# Replacements in a minibinder against a Myxococcota glyoxalase family protein

The target was a glyoxalase family protein from Myxococcota, possibly a single domain of it.

Target sequence: MSKSKSVITWFEIPCADLDRAARFYEAMTGTKLRRMEFVGVPHAMLASSEDVDVGGALVADPNNAPSGKGTVVYLDARGELDAWLERAQRAGGTIALPKTSIGEIGEIAFVIDTEGNRVGLHTR

Starting binder sequence: SDEDEEEDKLWNKYFSILDEVAKEVLAEVKNSDRPYSPEEIAEMLKRKIKEKFGEEGLKEFKSSPNYRFLRKFFLSRFKRALEHLEREKKQ

The predicted pose of the binder on its target:
Amino acid sequence: MSKSKSVITWFEIPCADLDRAARFYEAMTGTKLRRMEFVGVPHAMLASSEDVDVGGALVADPNNAPSGKGTVVYLDARGELDAWLERAQRAGGTIALPKTSIGEIGEIAFVIDTEGNRVGLHTR
Amino acid sequence: SDEDEEEDKLWNKYFSILDEVAKEVLAEVKNSDRPYSPEEIAEMLKRKIKEKFGEEGLKEFKSSPNYRFLRKFFLSRFKRALEHLEREKKQ
């Protein structure tokens, strides 16, 4: 009775300024991020739907700083990659890899968010 | 909409309870003269969750559309907070 085939259960995107990061992702995705503090650490949730097997958050944790290197998380642009890229640029982000076709699997792009993280975007 | 506002209130309610559980268990671990095993900590969490939610509240939470998300969030963030606390105690 497996409910998920994902190899990850949670992801976090570090930030130095939670409000600045939340503004960027809200603008890029066109959604509102739920803000909260867990055990004294500010969070903004990137996924809150029960249909999502893997959730994640922006996290302002002093023990985990933003970086343009390391692991890349790909966010699902849900068929709106062009719109996400346009809004990301307007919100202060940088396009590190323009929209690129990967065949029948869809299209990808990379952005640098306002915290300096390199984040992947994917849509089918 | 009124439906979205009601879901937000329930989300915040469940989140607040989980946050309180995490803080109380972490405080007990921090103030203890002995280490707790992973099994003991799991039992502490289970007991506190049942206590704070109550039997009916826990049934409500588990059948809520927010359950899977909040459970994954809680487990992930609690484990990291506990790991950080245990490193500090070993100094």
């Amino acid at each position: 009775m497996s409910k998920s085939k994902s190899v990850i259960t949670w992801f976090e995107i570090p930030c130095a300024d939670l409000d600045r990061a939340a503004r960027f992702y809200e603008a890029m995705t066109g959604t509102k991020l739920r803000r909260m503090e867990f055990v004294g650490v500010p969070h903004a949730m990137l996924a809150s739907s029960e249909d999502v097997d893997v959730g994640g958050a922006l996290v302002a944790d002093p023990n985990n700083a933003p970086s343009g290197k390391g692991t890349v998380v790909y966010l699902d642009a849900r068929g709106e990659l062009d719109a996400w890229l346009e809004r990301a640029q307007r919100a202060g982000g940088t396009i590190a890899l323009p929209k690129t076709s990967i065949g029948e699997i869809g299209e990808i792009a990379f952005v640098i968010d306002t915290e300096g993280n390199r984040v992947g975007l994917h849509t089918r | 909409s009124d439906e979205d506002e009601e879901e937000d209130k329930l989300w915040n309610k469940y989140f607040s309870i989980l946050d309180e559980v995490a803080k109380e268990v972490l405080a007990e671990v921090k103030n203890s003269d002995r280490p707790y095993s992973p099994e003991e900590i799991a039992e502490m969490l289970k007991r506190k969750i049942k206590e704070k939610f109550g039997e009916e509240g826990l049934k409500e939470f588990k059948s809520s559309p927010n359950y899977r998300f909040l459970r994954k969030f809680f487990l992930s963030r609690f484990k990291r907070a506990l790991e950080h606390l245990e490193r500090e105690k070993k100094q």

All structures and binding effects below were computed rather than measured, and are at best reasonable guesses.

## Variant 1: p.Leu18Gln, p.Pro65Leu and p.Phe69Tyr

This variant ranked worse than the starting design and was dropped. No reliable complex was predicted. Binder Phe69, in helix 4, had packed against target Trp10, Met45, Ala47 and Ser48, a largely nonpolar patch that may accommodate a tyrosine hydroxyl poorly. Leu18 in helix 1 and Pro65 in a loop had only grazed the target, although replacing them could have disturbed the binder's fold.

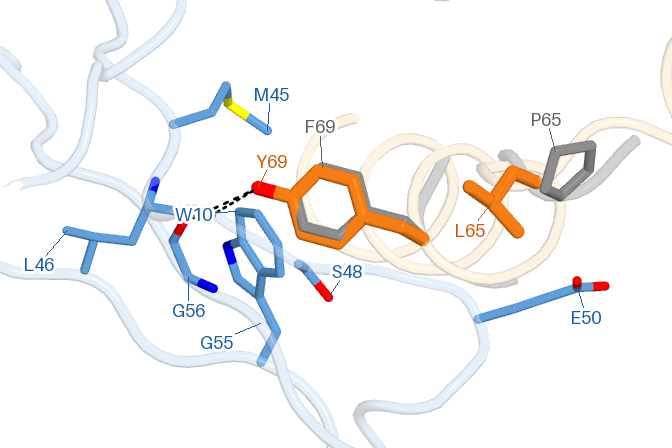
p.Phe69Tyr and p.Pro65Leu are shown with target Trp10, Met45, Ser48 and Glu50, with old side chains gray, new ones orange and target residues blue. In every panel, a dashed line is a polar contact in that particular model; the discussion ignores those that don't recur across predictions.

## Variant 2: p.Asp8Glu, p.Asn12Tyr and p.Arg68Lys

Predicted affinity was higher, and this became the best design so far. In helix 1, the longer Glu8 kept the salt bridge to target Arg34 and added packing against it. Binder Asn12 had hardly reached Arg34, whereas Tyr12 lay against target Arg34 and Met36 and hydrogen-bonded to the Arg35 backbone. These gains plausibly outweighed the salt bridge to target Asp53 lost at position 68 in helix 4.

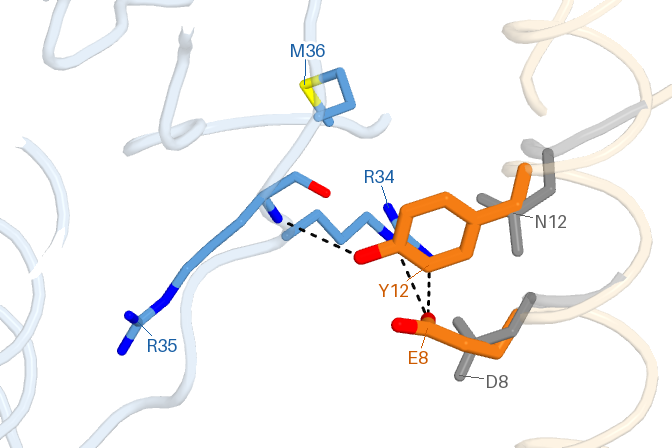
p.Asn12Tyr and p.Asp8Glu are shown with target Arg34, Arg35 and Met36.

## Variant 3: p.Glu8Leu, p.Phe69Met and p.Phe73Tyr

These replacements were predicted to be very damaging and were not kept. The binding mode became uncertain. Leucine could not supply Glu8's salt bridge to target Arg34, and methionine removed the ring at position 69. Binder Phe73, in helix 4, had packed against target Trp10, Phe38, His43 and Met45, where an added hydroxyl might be costly to bury.

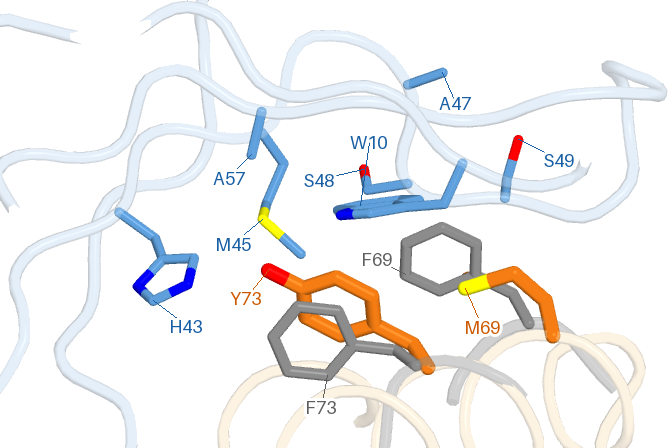
p.Phe73Tyr and p.Phe69Met, laid onto the earlier design's pose, are shown with target Trp10, His43, Met45 and Ala47.

## Variant 4: p.Phe15His and p.Lys72Tyr

The pair was computed to be unfavorable and was discarded. Binder Phe15, in helix 1, had covered target Met36, Glu37 and Phe38; histidine still packed against Met36 and Phe38 and hydrogen-bonded to the Glu37 backbone. In helix 4, Tyr72 replaced a marginal lysine contact with a hydrogen bond to target Thr9 and packing against Trp10. However, binder Glu8 lost its hold on target Arg34. That loss, or histidine's greater polarity, may have outweighed the gains.

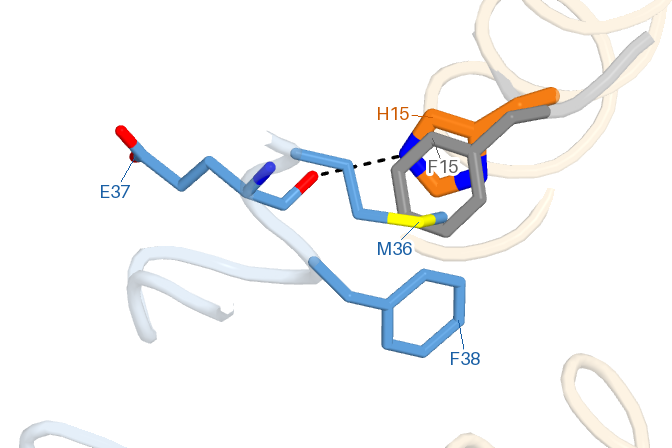
p.Phe15His is shown with target Met36, Glu37 and Phe38.

## Variant 5: p.Glu8Asp, p.Tyr12Glu and p.Phe78Tyr

Predicted affinity fell, so the best design so far stood. Binder Asp8 retained the salt bridge to target Arg34 but not the packing, and glutamate at position 12 made none of the tyrosine's contacts. Position 78, in helix 4, only brushed target Phe38 with either ring. The reduced coverage of target Arg34 to Met36 was the likeliest explanation.

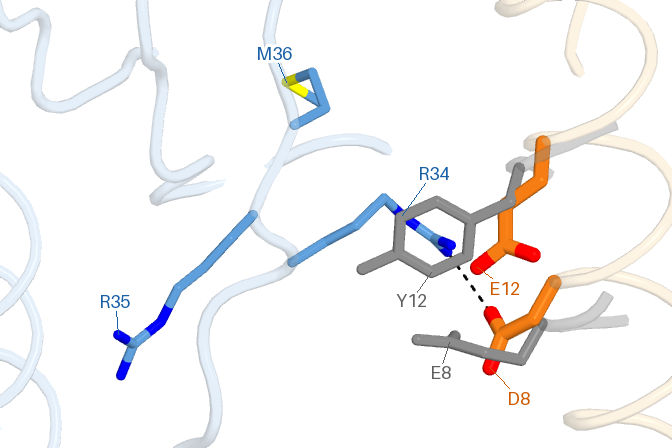
p.Tyr12Glu and p.Glu8Asp are shown with target Arg34, Arg35 and Met36.

## Variant 6: p.Ser16Asn and p.Asn66Phe

Both replacements together were predicted to be harmless, with little change in rank, and neither was adopted. Binder position 16, in helix 1, had no lasting target contact before or after. In helix 4, Asn66 had skimmed target Ser48 to Glu50, and phenylalanine merely skimmed Arg34 and Glu50, apparently too peripheral to gain from its larger surface.

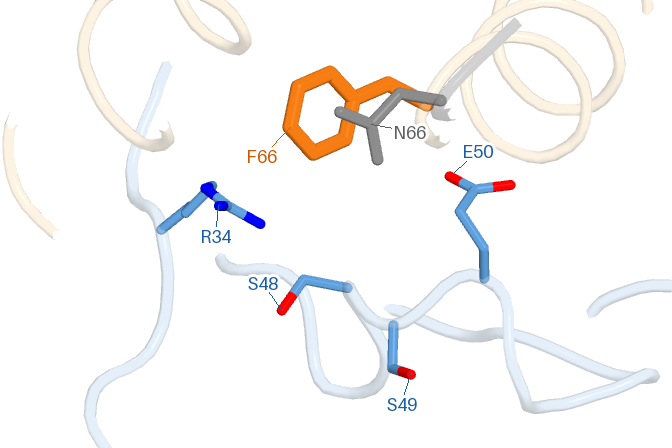
p.Asn66Phe is shown with target Arg34, Ser48, Ser49 and Glu50.

## Variant 7: p.Ala22Met, p.Phe69Tyr and p.Phe73Met

This combination ranked far worse and was rejected. It yielded no dependable complex. Binder Ala22, in helix 1, had sat against target Phe38, perhaps leaving little room for methionine. The other replacements altered both phenylalanines that had covered target Trp10 and Met45, so any of the three could have contributed.

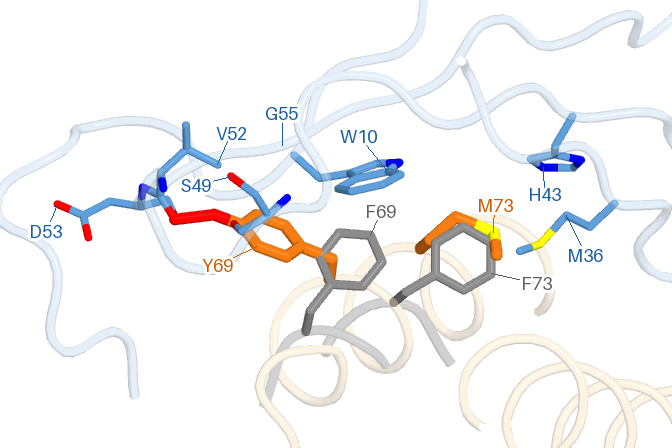
p.Phe69Tyr and p.Phe73Met are shown with target Trp10, Met36, His43 and Asp53.

## Variant 8: p.Tyr12Leu and p.Leu26Val

Predicted affinity was lower, and the variant was set aside. Binder Leu12 lost the tyrosine's packing and hydrogen bond, and Glu8 stopped packing against target Arg34. Farther along helix 1, the shorter Val26 scarcely reached target Val39, against which leucine had rested. Together with variant 5, this suggested that position 12 benefited from tyrosine's reach and hydroxyl.

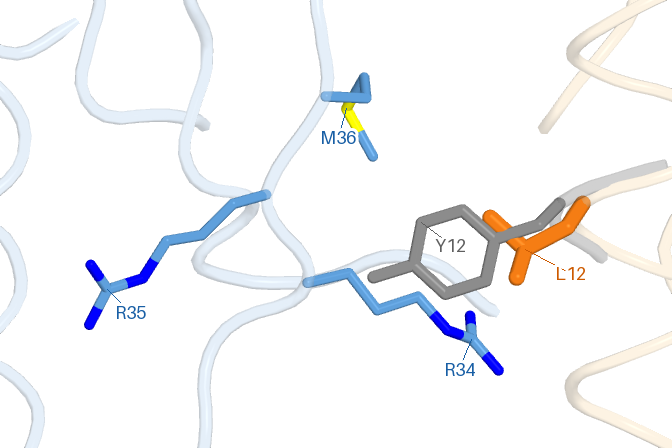
p.Tyr12Leu is shown with target Arg34, Arg35 and Met36.

## Variant 9: p.Lys68Gln, p.Phe74Met and p.Phe78Tyr

These helix 4 replacements were computed to be strongly unfavorable and were abandoned. The binder could not be placed with confidence. Of the original residues, only Phe74 had made a firm contact, against target Phe38; Lys68 had no stable partner and Phe78 was marginal. Loss of the aromatic packing at position 74 was therefore a plausible cause.

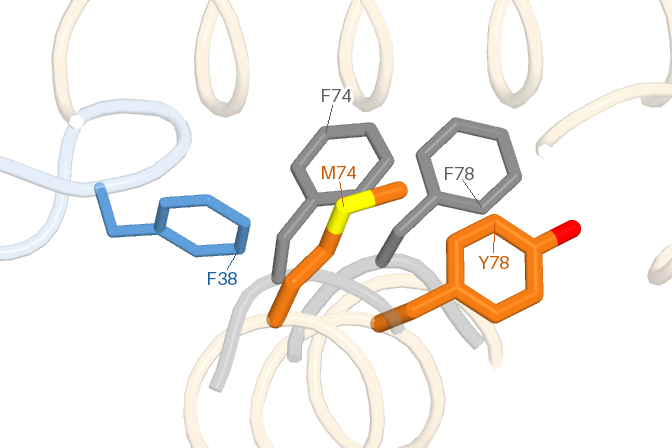
p.Phe74Met and p.Phe78Tyr are shown with target Phe38.

## Variant 10: p.Asp19Arg and p.Phe73Ser

The variant ranked far below the best design so far, which was retained. No convincing binding mode emerged. Binder Asp19, in helix 1, had packed against target Phe38 and hydrogen-bonded to the Val39 backbone, an arrangement that a long, positive arginine was unlikely to reproduce. Serine at position 73 probably left a gap among target Trp10, Phe38, His43 and Met45.

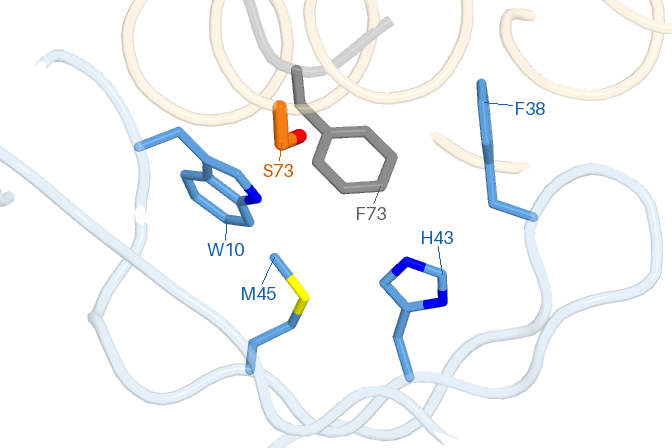
p.Phe73Ser is shown with target Trp10, Phe38, His43 and Met45.

## Variant 11: p.Phe15Ile, p.Asn66Arg and p.Arg77Tyr

Predicted affinity dropped sharply, and nothing was carried forward. The modelled complex was unreliable. Binder Arg77, in helix 4, had formed a salt bridge with target Glu12 and packed against Phe38; neutral tyrosine could not replace that charge pair. Isoleucine also removed the flat ring that had covered target Met36 to Phe38, while position 66 had contributed little.

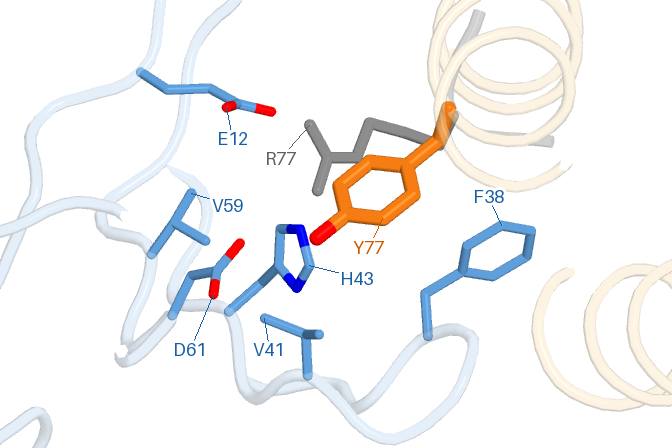
p.Arg77Tyr is shown with target Glu12, Phe38, His43 and Asp61.

## Variant 12: p.Glu8Asp, p.Ala22Leu and p.Phe78Asp

This set was predicted to be very harmful and was discarded. It gave no trustworthy placement on the target. As in variant 7, a larger residue replaced binder Ala22 beside target Phe38, again suggesting crowding. Asp78 may also have brought a charge near that ring, and Asp8 shortened the side chain facing target Arg34.

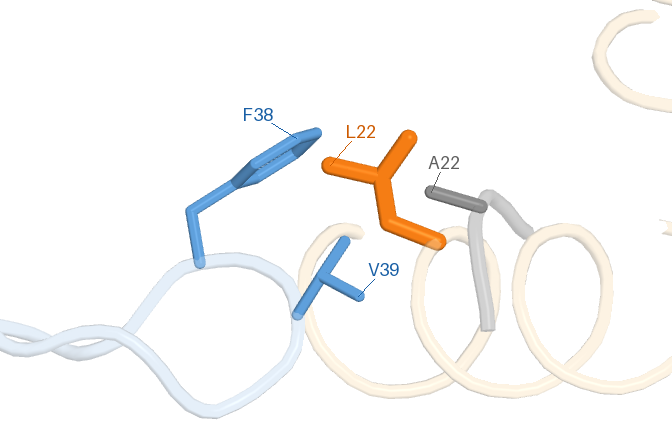
p.Ala22Leu, laid onto the earlier design's pose, is shown with target Phe38 and Val39.

## Variant 13: p.Trp11Arg and p.Leu18Phe

These helix 1 replacements ranked much worse and were not retained. The prediction did not settle on a confident complex. Binder Trp11 had packed against target Arg34, Met36, Met45 and Ser48 and hydrogen-bonded to the Ser48 backbone. Arginine would have put a positive charge beside Arg34 and the methionines, a probable mismatch, although the bulkier Phe18 could also have interfered.

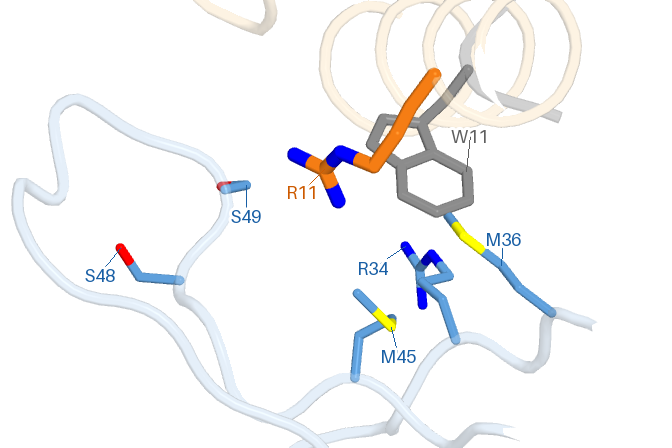
p.Trp11Arg is shown with target Arg34, Met36, Met45 and Ser48.

## Variant 14: p.Trp11Phe, p.Asn66His and p.Ser76Ala

The combination was predicted to be advantageous and became the best design so far. Binder Phe11 kept the packing against target Arg34 and Met36 but lost Met45 and Ser48, while His66 remained peripheral. In helix 4, Ala76 packed against target Trp10, where serine had made no steady contact.

Elsewhere, binder Lys68 gained a salt bridge to target Asp53 and Arg77 packed against target His43, whereas Glu8's packing and Tyr12's hydrogen bond disappeared. A closer fit of helix 4 may have explained the gain, but no replacement was tested alone.

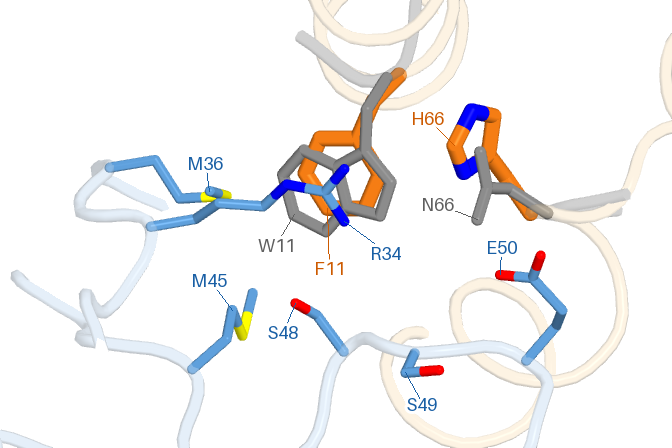
p.Trp11Phe and p.Asn66His are shown with target Arg34, Met36, Met45 and Ser48.

## Variant 15: p.Glu7Asp, p.Leu18Val and p.Lys68Glu

Predicted affinity decreased, leaving variant 14 in place. In helix 1, binder Asp7 gained a salt bridge to target Arg34, and Val18 stayed as marginal as leucine. Glu68 lost the salt bridge to target Asp53. Because variant 2 had improved despite losing that bridge, repulsion between the two acidic residues may have mattered here as well.

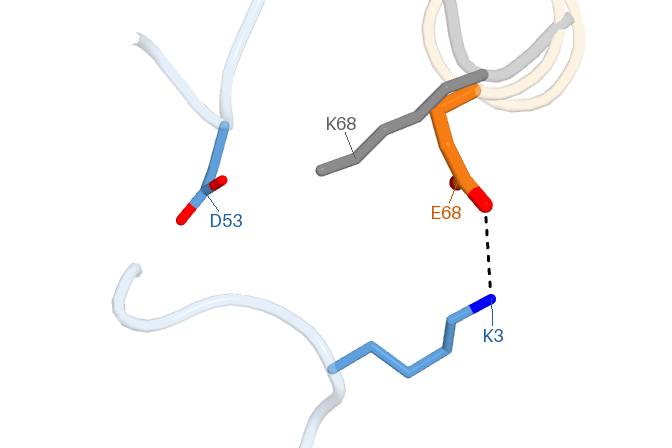
p.Lys68Glu is shown with target Lys3 and Asp53.

## Variant 16: p.Phe69Leu and p.Lys72Asn

This pair ranked better and was carried forward as the best design so far. Binder Leu69 preserved the packing against target Trp10, Met45 and Ala47 but no longer reached Ser48 or Gly55. Asn72 gave up lysine's hydrogen bond to the target Asp53 backbone and only brushed Thr9 and Trp10. Binder Phe11 gained contact with target Met45, possibly because the smaller leucine allowed closer seating; the contacts otherwise did not explain the improvement.

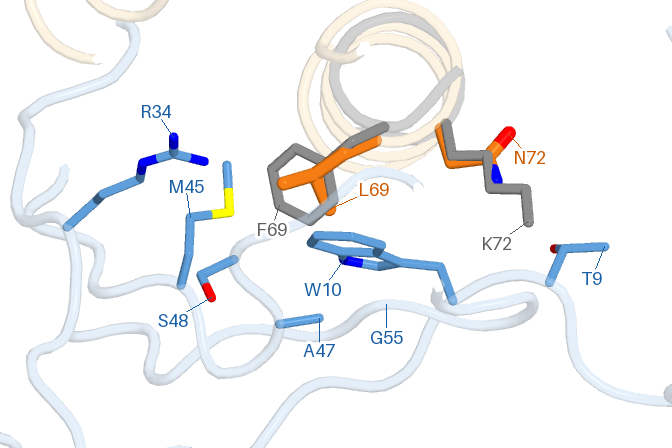
p.Phe69Leu and p.Lys72Asn are shown with target Thr9, Trp10, Met45 and Ala47.

## Variant 17: p.Asp19Thr and p.Phe74Leu

These replacements were computed to be highly unfavorable and were dropped. Binder Thr19 and Leu74 both still packed against target Phe38, but the hydrogen bond from position 19 to the target Val39 backbone was gone. That bond, the aromatic ring at position 74, or both probably mattered, consistent with variants 9 and 10.

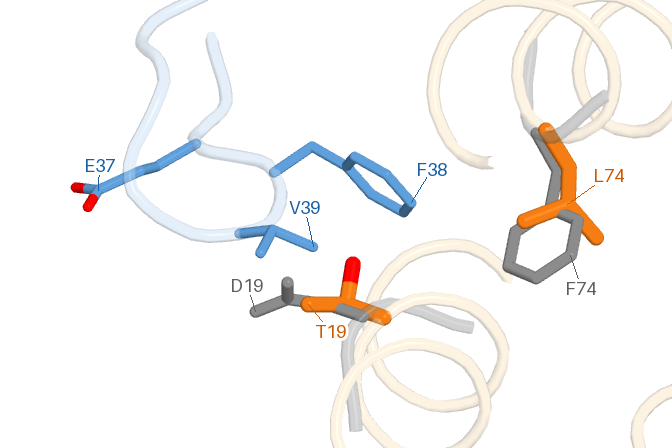
p.Asp19Thr and p.Phe74Leu are shown with target Glu37, Phe38 and Val39.

## Variant 18: p.Phe11Lys, p.Leu18Glu and p.Pro65Ile

Predicted affinity was far lower, and the variant was rejected. No credible complex was obtained. Lysine, like arginine in variant 13, introduced a positive charge where a binder ring had packed against target Arg34, Met36 and Met45. Positions 18 and 65 had made only slight contact, but their replacement might have destabilized the binder.

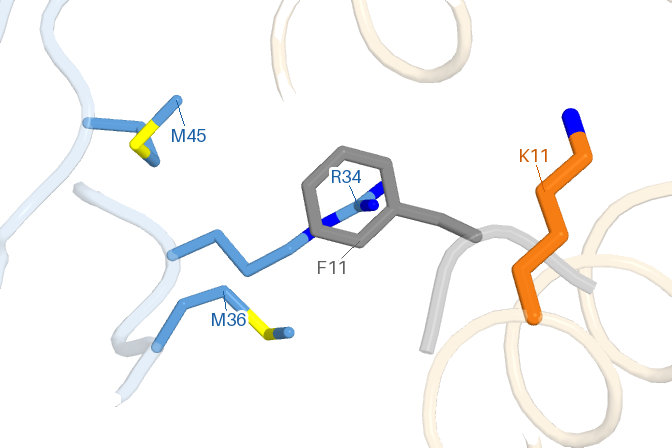
p.Phe11Lys is shown with target Arg34, Met36 and Met45.

## Final design and target preferences

Variant 16 was the best overall, ranking far better than the start with a confidently predicted interface. It combined p.Asp8Glu, p.Trp11Phe, p.Asn12Tyr, p.Asn66His, p.Arg68Lys, p.Phe69Leu, p.Lys72Asn and p.Ser76Ala. In its final model, binder Tyr12 again hydrogen-bonded to the target Arg35 backbone, Arg77 formed salt bridges with target Glu12 and Asp61, and His84 hydrogen-bonded to target Asn63.

Final binder sequence: SDEDEEEEKLFYKYFSILDEVAKEVLAEVKNSDRPYSPEEIAEMLKRKIKEKFGEEGLKEFKSSPHYKLLRNFFLARFKRALEHLEREKKQ

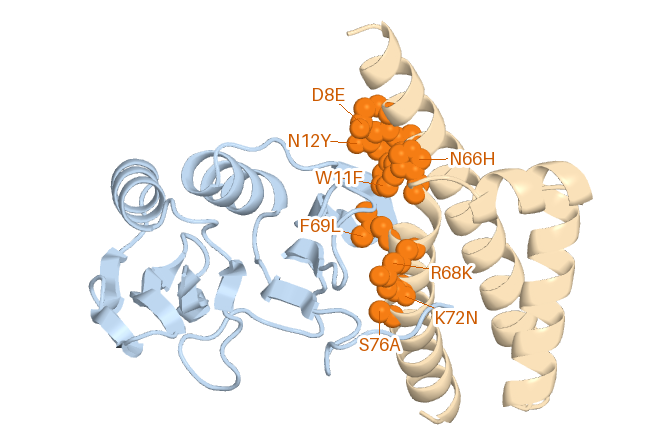
The whole final complex is shown with the target pale blue, the binder pale orange and side chains that differ from the start as orange spheres.

The predictions favored a nonpolar core on binder helices 1 and 4: phenylalanines at 11, 15, 73 and 74 against target Met36, Phe38, Met45 and Trp10, with Leu69 and Ala76 beside Trp10, a small Ala22 against Phe38, and Leu26 reaching Val39. Around this core, they favored matched charges, pairing binder Glu8 with target Arg34, Lys68 with Asp53, and Arg77 with Glu12 and Asp61. Binder Tyr12 and Asp19 supplied hydrogen bonds to the target backbone.

Because replacements were always combined, individual preferences remained inferences. The predictions argued against a positive charge at binder position 11, a negative charge at 68, bulk at 22, tyrosine at 69, and replacing Tyr12, Phe15, Asp19, Phe73, Phe74 or Arg77.